An arginine, long and positively charged, stands at the edge of a patch of leucines, valines and alanines on the target, a DUF3168 domain-containing protein from Sphingomonadaceae. The patch lies mostly on strands, with loops alongside. The binder is a nanobody (VHH) of 115 residues.

Target sequence, possibly one domain of the protein: MIAQAPIVARLLAAGFNHAEGVLEFAGLSEAPRVSPALFVVPERESAGANTLGAGAVDQKITEIFNVVVVVRTERRPGAVNEALGEAIGAVETALAGWMHPDASSHCQIAGGRLLSTDGQRVAWAMSFSVSRHFRKVSQ

Starting nanobody: EVQLVESGGGLVQTGDSLRLSCAASGSIYSLLDRAWFRQAPGKQRELVARVNLFGTTKYADFAKVRFTISRDTAKQTVYLQMSSLRPEDTAVYYCAVISGDTYYWGQGTQVTVSS

Predicted complex (target, then binder):
């Protein structure tokens, strides 16, 4: 899979005060109070068909990762929607069209959805896809 | 696709403890709300306990004191610790992954509590 550190660095360079890579959400119950807080989480890889023969391999690997945006709720209704919308927009601007150093394609938006709320926090998942190639010549 | 593997059910006596486990496949499903439901013969399926990605829990009234839901997100596993079991806890216990209004169900594990 592609490295998480360049994704985190890109998000921090875009002005977010908190972004980190995690393999699992084991630490979210202790998430920092910074809002928005961003977590880069891998989701899956899928391989395209081999385009070569005779034991040689060239396969396109599509990787999906998520940026989980956690925003603290405010007492006033609507303020959460504004803060969440601003954070989502900033993540899109930072990552859509960006070329990860390990990728062979630009990063693309793959979807988004609400994960959870608990009266104090809202978590939203933003899905992105990138492609890389695996190549091995026969013999 | 979500695959849920439940374990830990069985036949126990009144007063015993039992721990149910449910592993989910895929990292995104470890981010979604996890729950345990139960269904006794002739009754509707009912919530036992639910936990979100922040660790916030909700319990049915009958479960608040005797049952504890927890999750190990690194293992993509949710647990139901049941203590002081009673014959009325006899049911098929289902784990679930909840995505908005969509529920993904396990096959269920039988818990039978004898008097």
């Amino acid at each position: 899979m592609i490295a998480q550190a360049p994704i985190v660095a890109r998000l921090l360079a875009a002005g977010f005060n908190h972004a980190e890579g995690v393999l699992e959400f084991a630490g979210l119950s202790e998430a920092p109070r910074v809002s928005p807080a961003l977590f880069v989480v891998p989701e899956r890889e899928s391989a395209g068909a081999n385009t070569l023969g005779a034991g040689a391999v060239d396969q396109k690997i599509t990787e999906i990762f998520n940026v989980v945006v956690v925003v603290r709720t405010e007492r006033r209704p609507g303020a959460v929607n504004e803060a969440l919308g601003e954070a989502i927009g900033a993540v899109e601007t930072a990552l859509a069209g960006w070329m990860h150093p390990d990728a062979s394609s630009h990063c693309q938006i793959a979807g988004g959805r609400l994960l959870s709320t608990d009266g104090q926090r809202v978590a939203w998942a933003m899905s992105f896809s990138v492609s890389r190639h695996f190549r091995k010549v026969s013999q | 696709e979500v695959q849920l593997v439940e374990s830990g059910g069985g036949l126990v006596q009144t007063g015993d403890s039992l721990r149910l486990s449910c592993a989910a496949s895929g990292s995104i499903y470890s981010l979604l709300d996890r729950a345990w439901f139960r269904q006794a013969p002739g009754k509707q399926r009912e919530l036992v306990a639910r936990v979100n990605l922040f660790g916030t829990t909700k319990y049915a009234d009958f479960a608040k004191v005797r049952f504890t839901i927890s999750r190990d997100t690194a293992k993509q596993t949710v647990y139901l610790q049941m203590s002081s079991l009673r014959p009325e806890d006899t049911a098929v216990y289902y784990c679930a992954v909840i995505s908005g209004d969509t529920y993904y169900w396990g096959q269920g594990t039988q818990v039978t509590v004898s008097s």

Every structure and outcome here is a computer model's reading of the interface, and none is a laboratory measurement. Residues are numbered sequentially along each chain, without an antibody numbering scheme. Each variant is made from, and compared with, the best design so far, called the reference. The first reference is the starting nanobody, which the model cannot place confidently on the target.

The first variant combines S30N and D33Q in CDR1 with F54K in CDR2, and is predicted to weaken binding. It lengthens polar side chains, removes a negative charge and trades an aromatic ring for a positive one. Neither design has a reliable pose, so contacts cannot explain the decline.

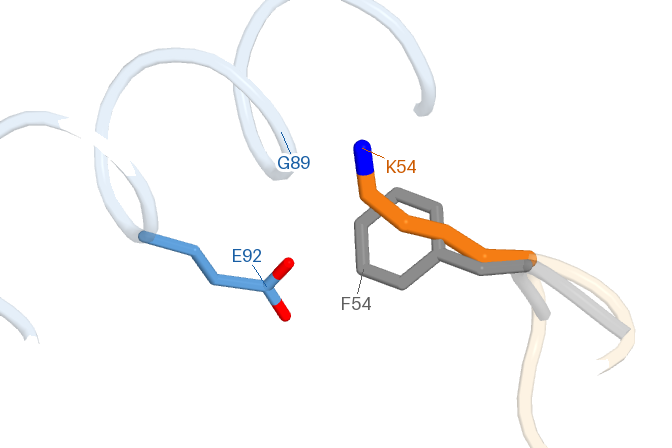
F54K near target Gly89 and Glu92, with the earlier binder overlaid on the new pose; in close-ups the old side chain is gray, the new one orange and the target's residues blue. Only one of the repeated predictions is pictured each time, with dashes for its possible hydrogen bonds; a bond that most other predictions lack is treated as absent in the text.

With I28T in CDR1, F54V in CDR2 and S99T in CDR3, the nanobody is expected to be a weaker binder. Its positions 28 and 54 both lose hydrophobic bulk, which may matter against a nonpolar patch, but the placement is still too uncertain to tell.

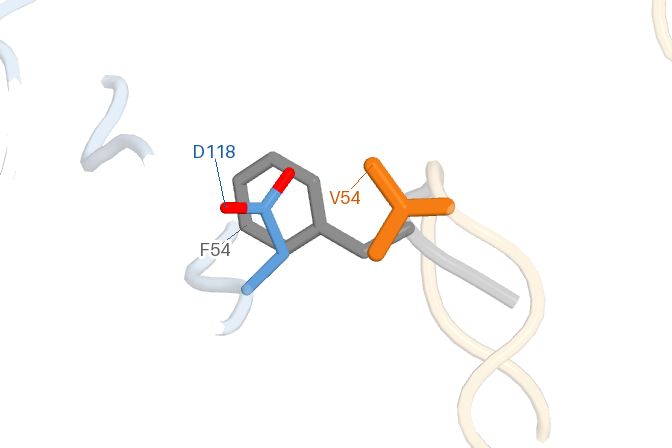
F54V near target Asp118, with the earlier binder overlaid on the new pose.

Pairing S27G with L31P in CDR1 is predicted to weaken binding. Glycine loosens a backbone and proline constrains it, so the loop may change shape, though there is no dependable pose in which to check. The starting design remains the reference.

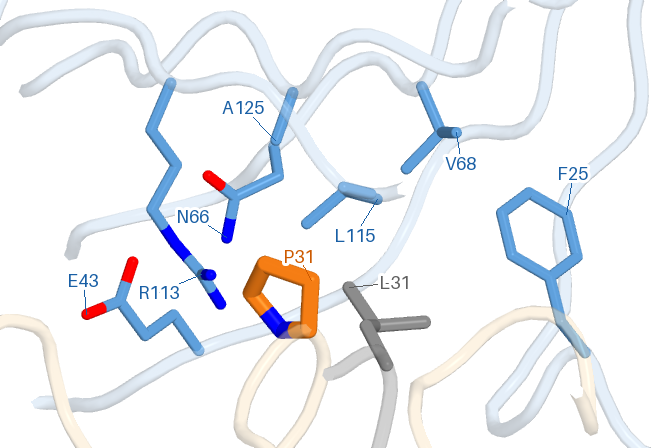
L31P with target Phe25, Val68, Arg113 and Leu115 among its surroundings.

S27T in CDR1 and T56Q in CDR2 give what is expected to be a much stronger binder, and both are carried forward. A credible pose now appears. Binder Thr27, a methyl group larger than serine, rests against target Glu43, while the longer Gln56 reaches target Asp118, lying against it and forming a hydrogen bond. Either change, or both, could be responsible.

The pose also shows what the unchanged residues do. Binder Leu31, Leu32 and Leu53 gather around target Leu115, and binder Phe54 lies against target Leu28, Ser116, Thr117, Arg121, Val122 and Ala123.

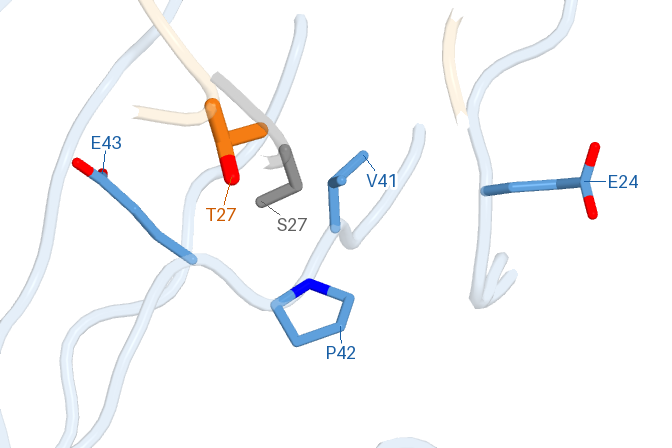
S27T with target Glu24, Val41, Pro42 and Glu43.

Adding I28W in CDR1 and N52H in CDR2 to this reference is predicted to weaken binding sharply. Binder Ile28 sits against target Asn66 in the reference, and binder Asn52 only grazes target Ser116. With larger rings at both positions the pose becomes unreliable. Crowding is possible, but neither change can be blamed individually.

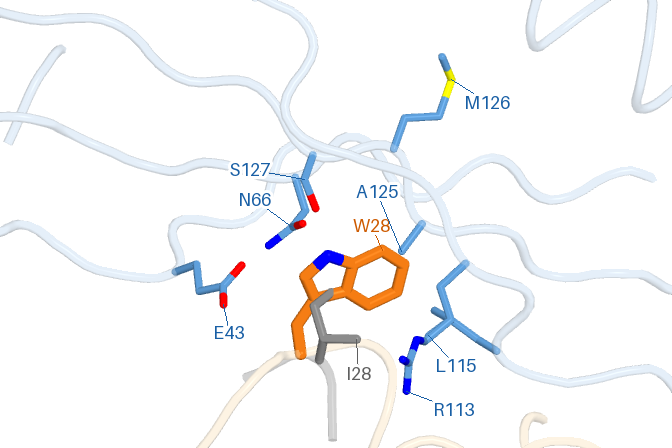
I28W overlaid on the earlier pose, near target Glu43, Asn66, Leu115 and Ala125.

A variant with I28S, L53N and Q56H is expected to be a far weaker binder. In the reference, binder Leu53 nestles against target Phe25, Leu28 and Leu115, and its backbone hydrogen-bonds to that of target Leu28. Asparagine probably suits those oily neighbors poorly. The variant also gives up the binder's Ile28 contact with target Asn66 and its Gln56 bond to target Asp118, and it has no settled placement.

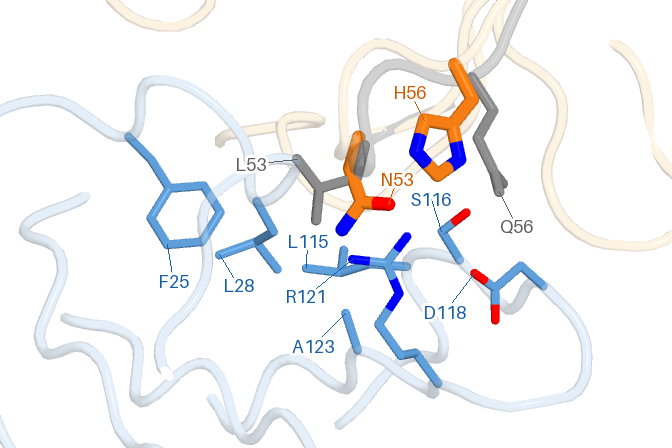
L53N and Q56H overlaid on the earlier pose, near target Phe25, Leu28, Leu115 and Asp118.

Together, I28Q and F54H are predicted to weaken binding greatly. Histidine keeps a ring at binder position 54, but a smaller, more polar one, which may replace phenylalanine poorly against target Leu28, Val122 and Ala123. Glutamine also removes the hydrophobic side chain beside target Asn66. The model can no longer position the nanobody with confidence.

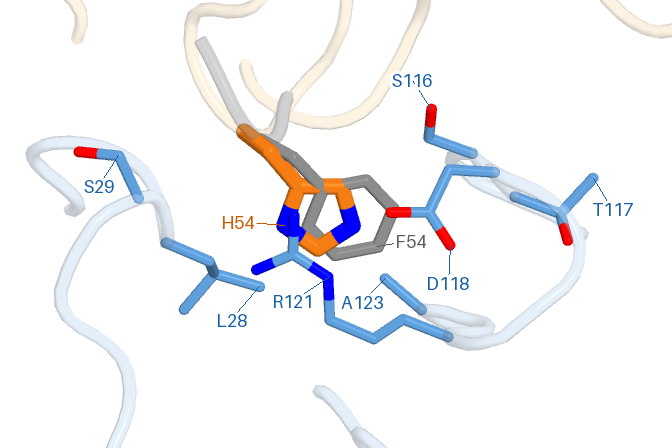
F54H overlaid on the earlier pose, near target Leu28, Thr117, Arg121 and Ala123.

The CDR1 changes I28W and L32F are expected to make a weaker binder. The pose survives: binder Trp28 meets target Glu43 where isoleucine met Asn66, and binder Phe32 keeps leucine's contacts with target Arg113 and Leu115. CDR1 gains contacts with target Leu23 and Val68 and a hydrogen bond to the Phe25 backbone. However, binder Asp33 and Gln56 lose their hydrogen bonds to target Ser116 and Asp118, and binder Phe54 leaves target Val122. These losses may outweigh the gains.

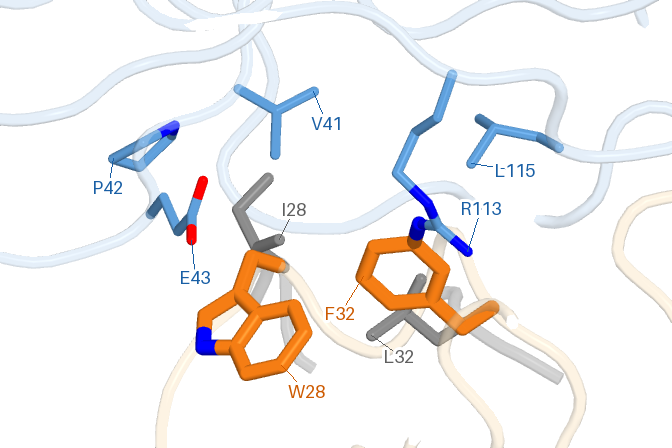
I28W and L32F near target Val41, Glu43, Arg113 and Leu115, with the earlier binder overlaid on the new pose.

Combining L31Y with F54R is predicted to weaken binding severely, and leaves no trustworthy pose. Binder Leu31 normally touches target Phe25 and Leu115, where tyrosine would add bulk and a hydroxyl. Arginine at binder position 54 would bring a positive charge to a largely nonpolar surface beside target Arg121. Either could be costly.

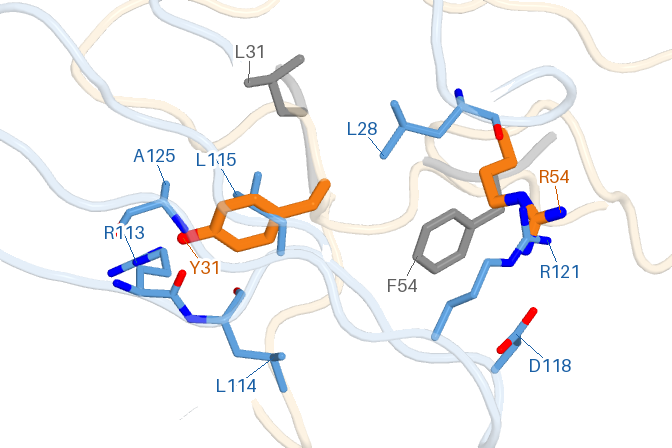
F54R and L31Y overlaid on the earlier pose, near target Leu28, Leu115, Asp118 and Arg121.

With Y29Q, L32I and D33Y, all in CDR1, the design is expected to be a much weaker binder. Binder Tyr29 only brushes target Arg113, but Leu32 lies against target Arg113 and Leu115, and Asp33 hydrogen-bonds to target Ser116. Altered branching at position 32 or a ring replacing the small acid could upset that fit, although the resulting pose is too doubtful to show which.

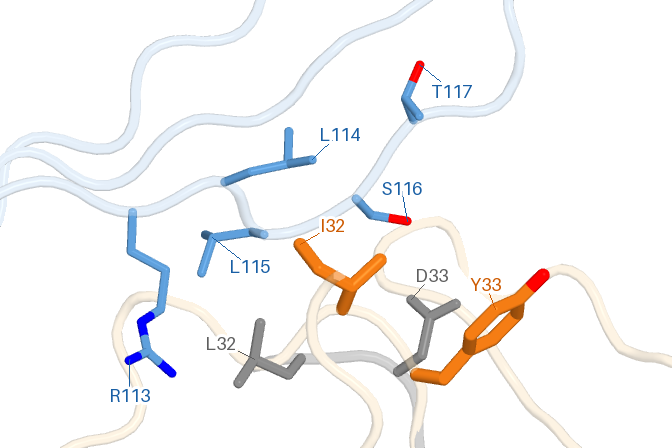
L32I and D33Y overlaid on the earlier pose, near target Arg113, Leu115 and Ser116.

L32F on its own is predicted to weaken binding markedly. Leucine at this binder position fits against target Arg113 and Leu115, whereas with phenylalanine the model finds no convincing placement. The same change keeps a pose when paired with I28W, which suggests that the ring's effect depends on the rest of the binder.

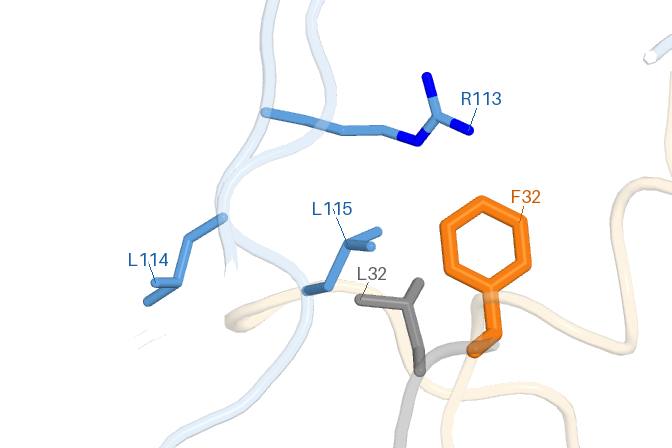
L32F with target Arg113, Leu114 and Leu115.

A far weaker binder is expected from L31Q, D33N and S99T. Glutamine puts a polar group where binder Leu31 meets target Phe25 and Leu115, and asparagine removes the charge from the binder's hydrogen bond to target Ser116. Binder Ser99 has only a glancing contact with target Arg113 to lose. The pose becomes uncertain, and the effects cannot be separated.

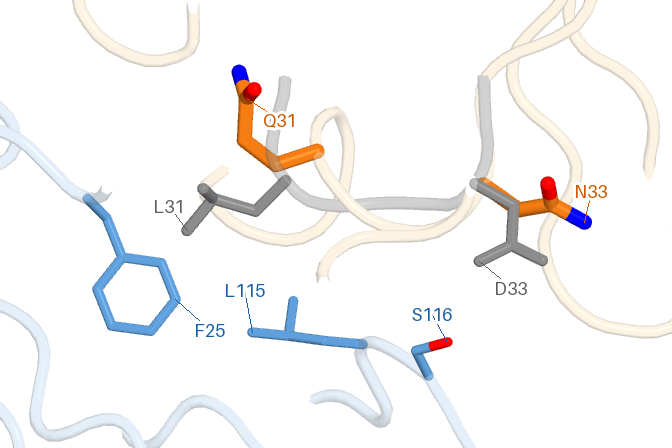
D33N and L31Q overlaid on the earlier pose, near target Phe25, Leu115 and Ser116.

L31Y with S99Q is predicted to weaken binding substantially, again without a reliable pose. Glutamine lengthens the binder side chain that skims target Arg113, and tyrosine replaces the leucine against target Phe25 and Leu115. Every replacement of binder Leu31 so far has come in a poorer variant, hinting that leucine suits the spot, though none is tested alone.

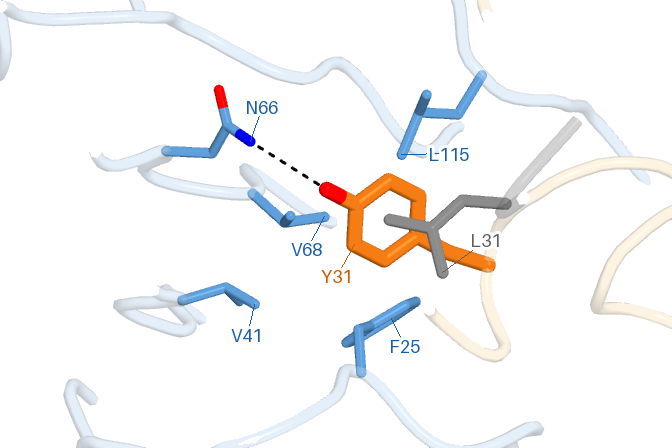
L31Y with target Phe25, Val41, Val68 and Leu115.

I28W in CDR1, with S99D and Y103D in CDR3, is predicted to strengthen binding, and this variant becomes the reference. Where isoleucine touched only target Asn66, binder Trp28 spreads across Val41, Glu43, Asn66, Val68, Leu115 and Ala125. Binder Asp99 turns a faint contact with target Arg113 into a salt bridge, while position 103 has no lasting target contact before or after.

Elsewhere, binder Thr27 meets target Val22, Tyr29 hydrogen-bonds to target Glu43, and Gln56 bonds to the target's Asp118 backbone. Binder Leu31 leaves target Leu115, Leu32 leaves target Arg113, and Leu53 loses its backbone bond to target Leu28. The broad ring and the charge pair are plausible sources of the gain, but neither is isolated, and Trp28 also appears in poorer variants.

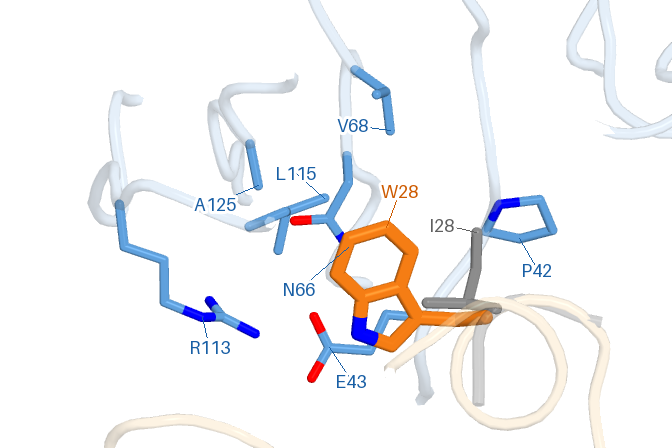
I28W near target Glu43, Asn66, Val68, Leu115 and Ala125, with the earlier binder overlaid on the new pose.

Introducing T27V, L32F and L53V is expected to give a much weaker binder. Valine removes the hydroxyl of binder Thr27, which touches target Val22, and shortens binder Leu53, which reaches target Leu28 and Leu115. Phenylalanine enlarges binder Leu32, now only just in contact with target Leu115. No clear pose remains to identify the cause.

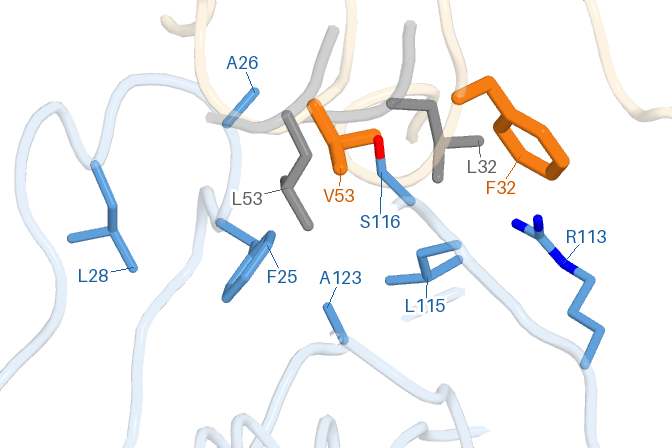
L53V and L32F with target Phe25, Leu28, Arg113 and Leu115.

I98V in CDR3 is predicted to leave binding essentially unchanged, so it is not kept. Neither side chain stays in contact with the target. Binder Leu53 picks up target Ser116 and Ala123 while binder Phe54 loses target Leu28 and Val122, shifts that appear to balance.

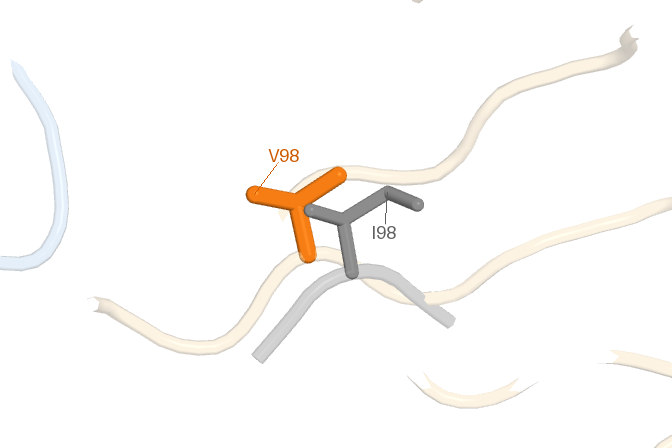
I98V, with no target residue close enough to be drawn.

L32F alone, on the reference carrying Trp28, Asp99 and Asp103, is predicted to strengthen binding and is kept. Where leucine merely grazed target Leu115, the larger ring lies against both Leu115 and Arg113. Binder Leu31 gains target Leu23, Asn52 hydrogen-bonds to the target's Thr117 backbone, and the Leu53 backbone bonds to target Ser116. The binder's Thr27 loses target Val22, its Trp28 loses Val68, and its Tyr29 loses the bond to Glu43. Phenylalanine seems to fill room that this reference leaves open, which would explain why the same change does harm earlier.

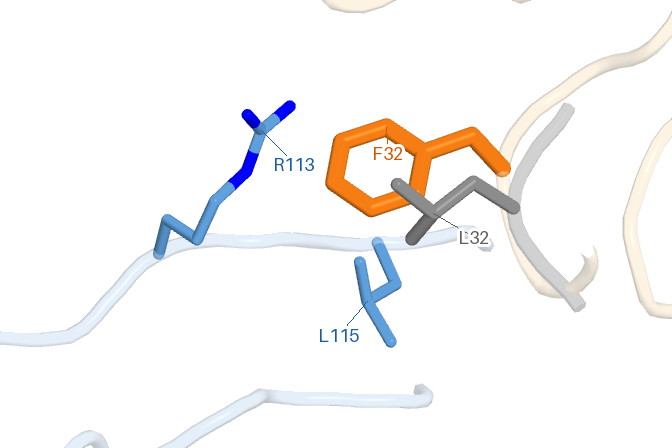
L32F with target Arg113 and Leu115.

This variant is the best overall, carrying S27T, I28W, L32F, T56Q, S99D and Y103D. It has a confidently modelled interface and is expected to be a much stronger binder than the starting nanobody.

Final nanobody: EVQLVESGGGLVQTGDSLRLSCAASGTWYSLFDRAWFRQAPGKQRELVARVNLFGQTKYADFAKVRFTISRDTAKQTVYLQMSSLRPEDTAVYYCAVIDGDTDYWGQGTQVTVSS

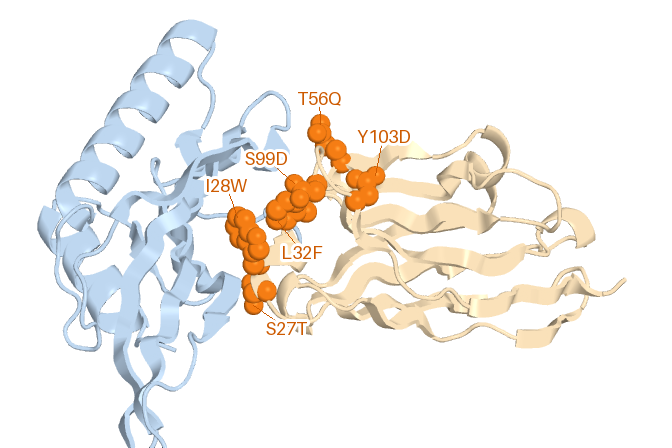
The final complex, with the target pale blue, the binder pale orange and side chains that differ from the start as orange spheres.

For this target, the predictions favor hydrophobic coverage of the strands, edged with polar contacts. Binder position 28 suits a broad tryptophan over target Val41, Glu43, Asn66, Leu115 and Ala125, and position 54 a phenylalanine among target Leu28, Val70, Val122 and Ala123. Leucines at binder positions 31 and 53 cover target Leu23, Val41 and Leu28, while framework Thr73 meets target Phe25. Around these, the favored binder residues are Asp99 to pair with target Arg113, Thr27 against target Val41, Gln56 beside target Asp118, and Asn52 for the target's Thr117 backbone. Phenylalanine at binder position 32 is favored only once Trp28, Asp99 and Asp103 are in place.

The predictions argue against smaller or more polar residues at binder positions 28, 53 and 54, and against replacing Leu31 or Asp33, although that evidence comes from combined changes. They also warn against assuming that a bulky side chain will have the same effect once its neighbors differ.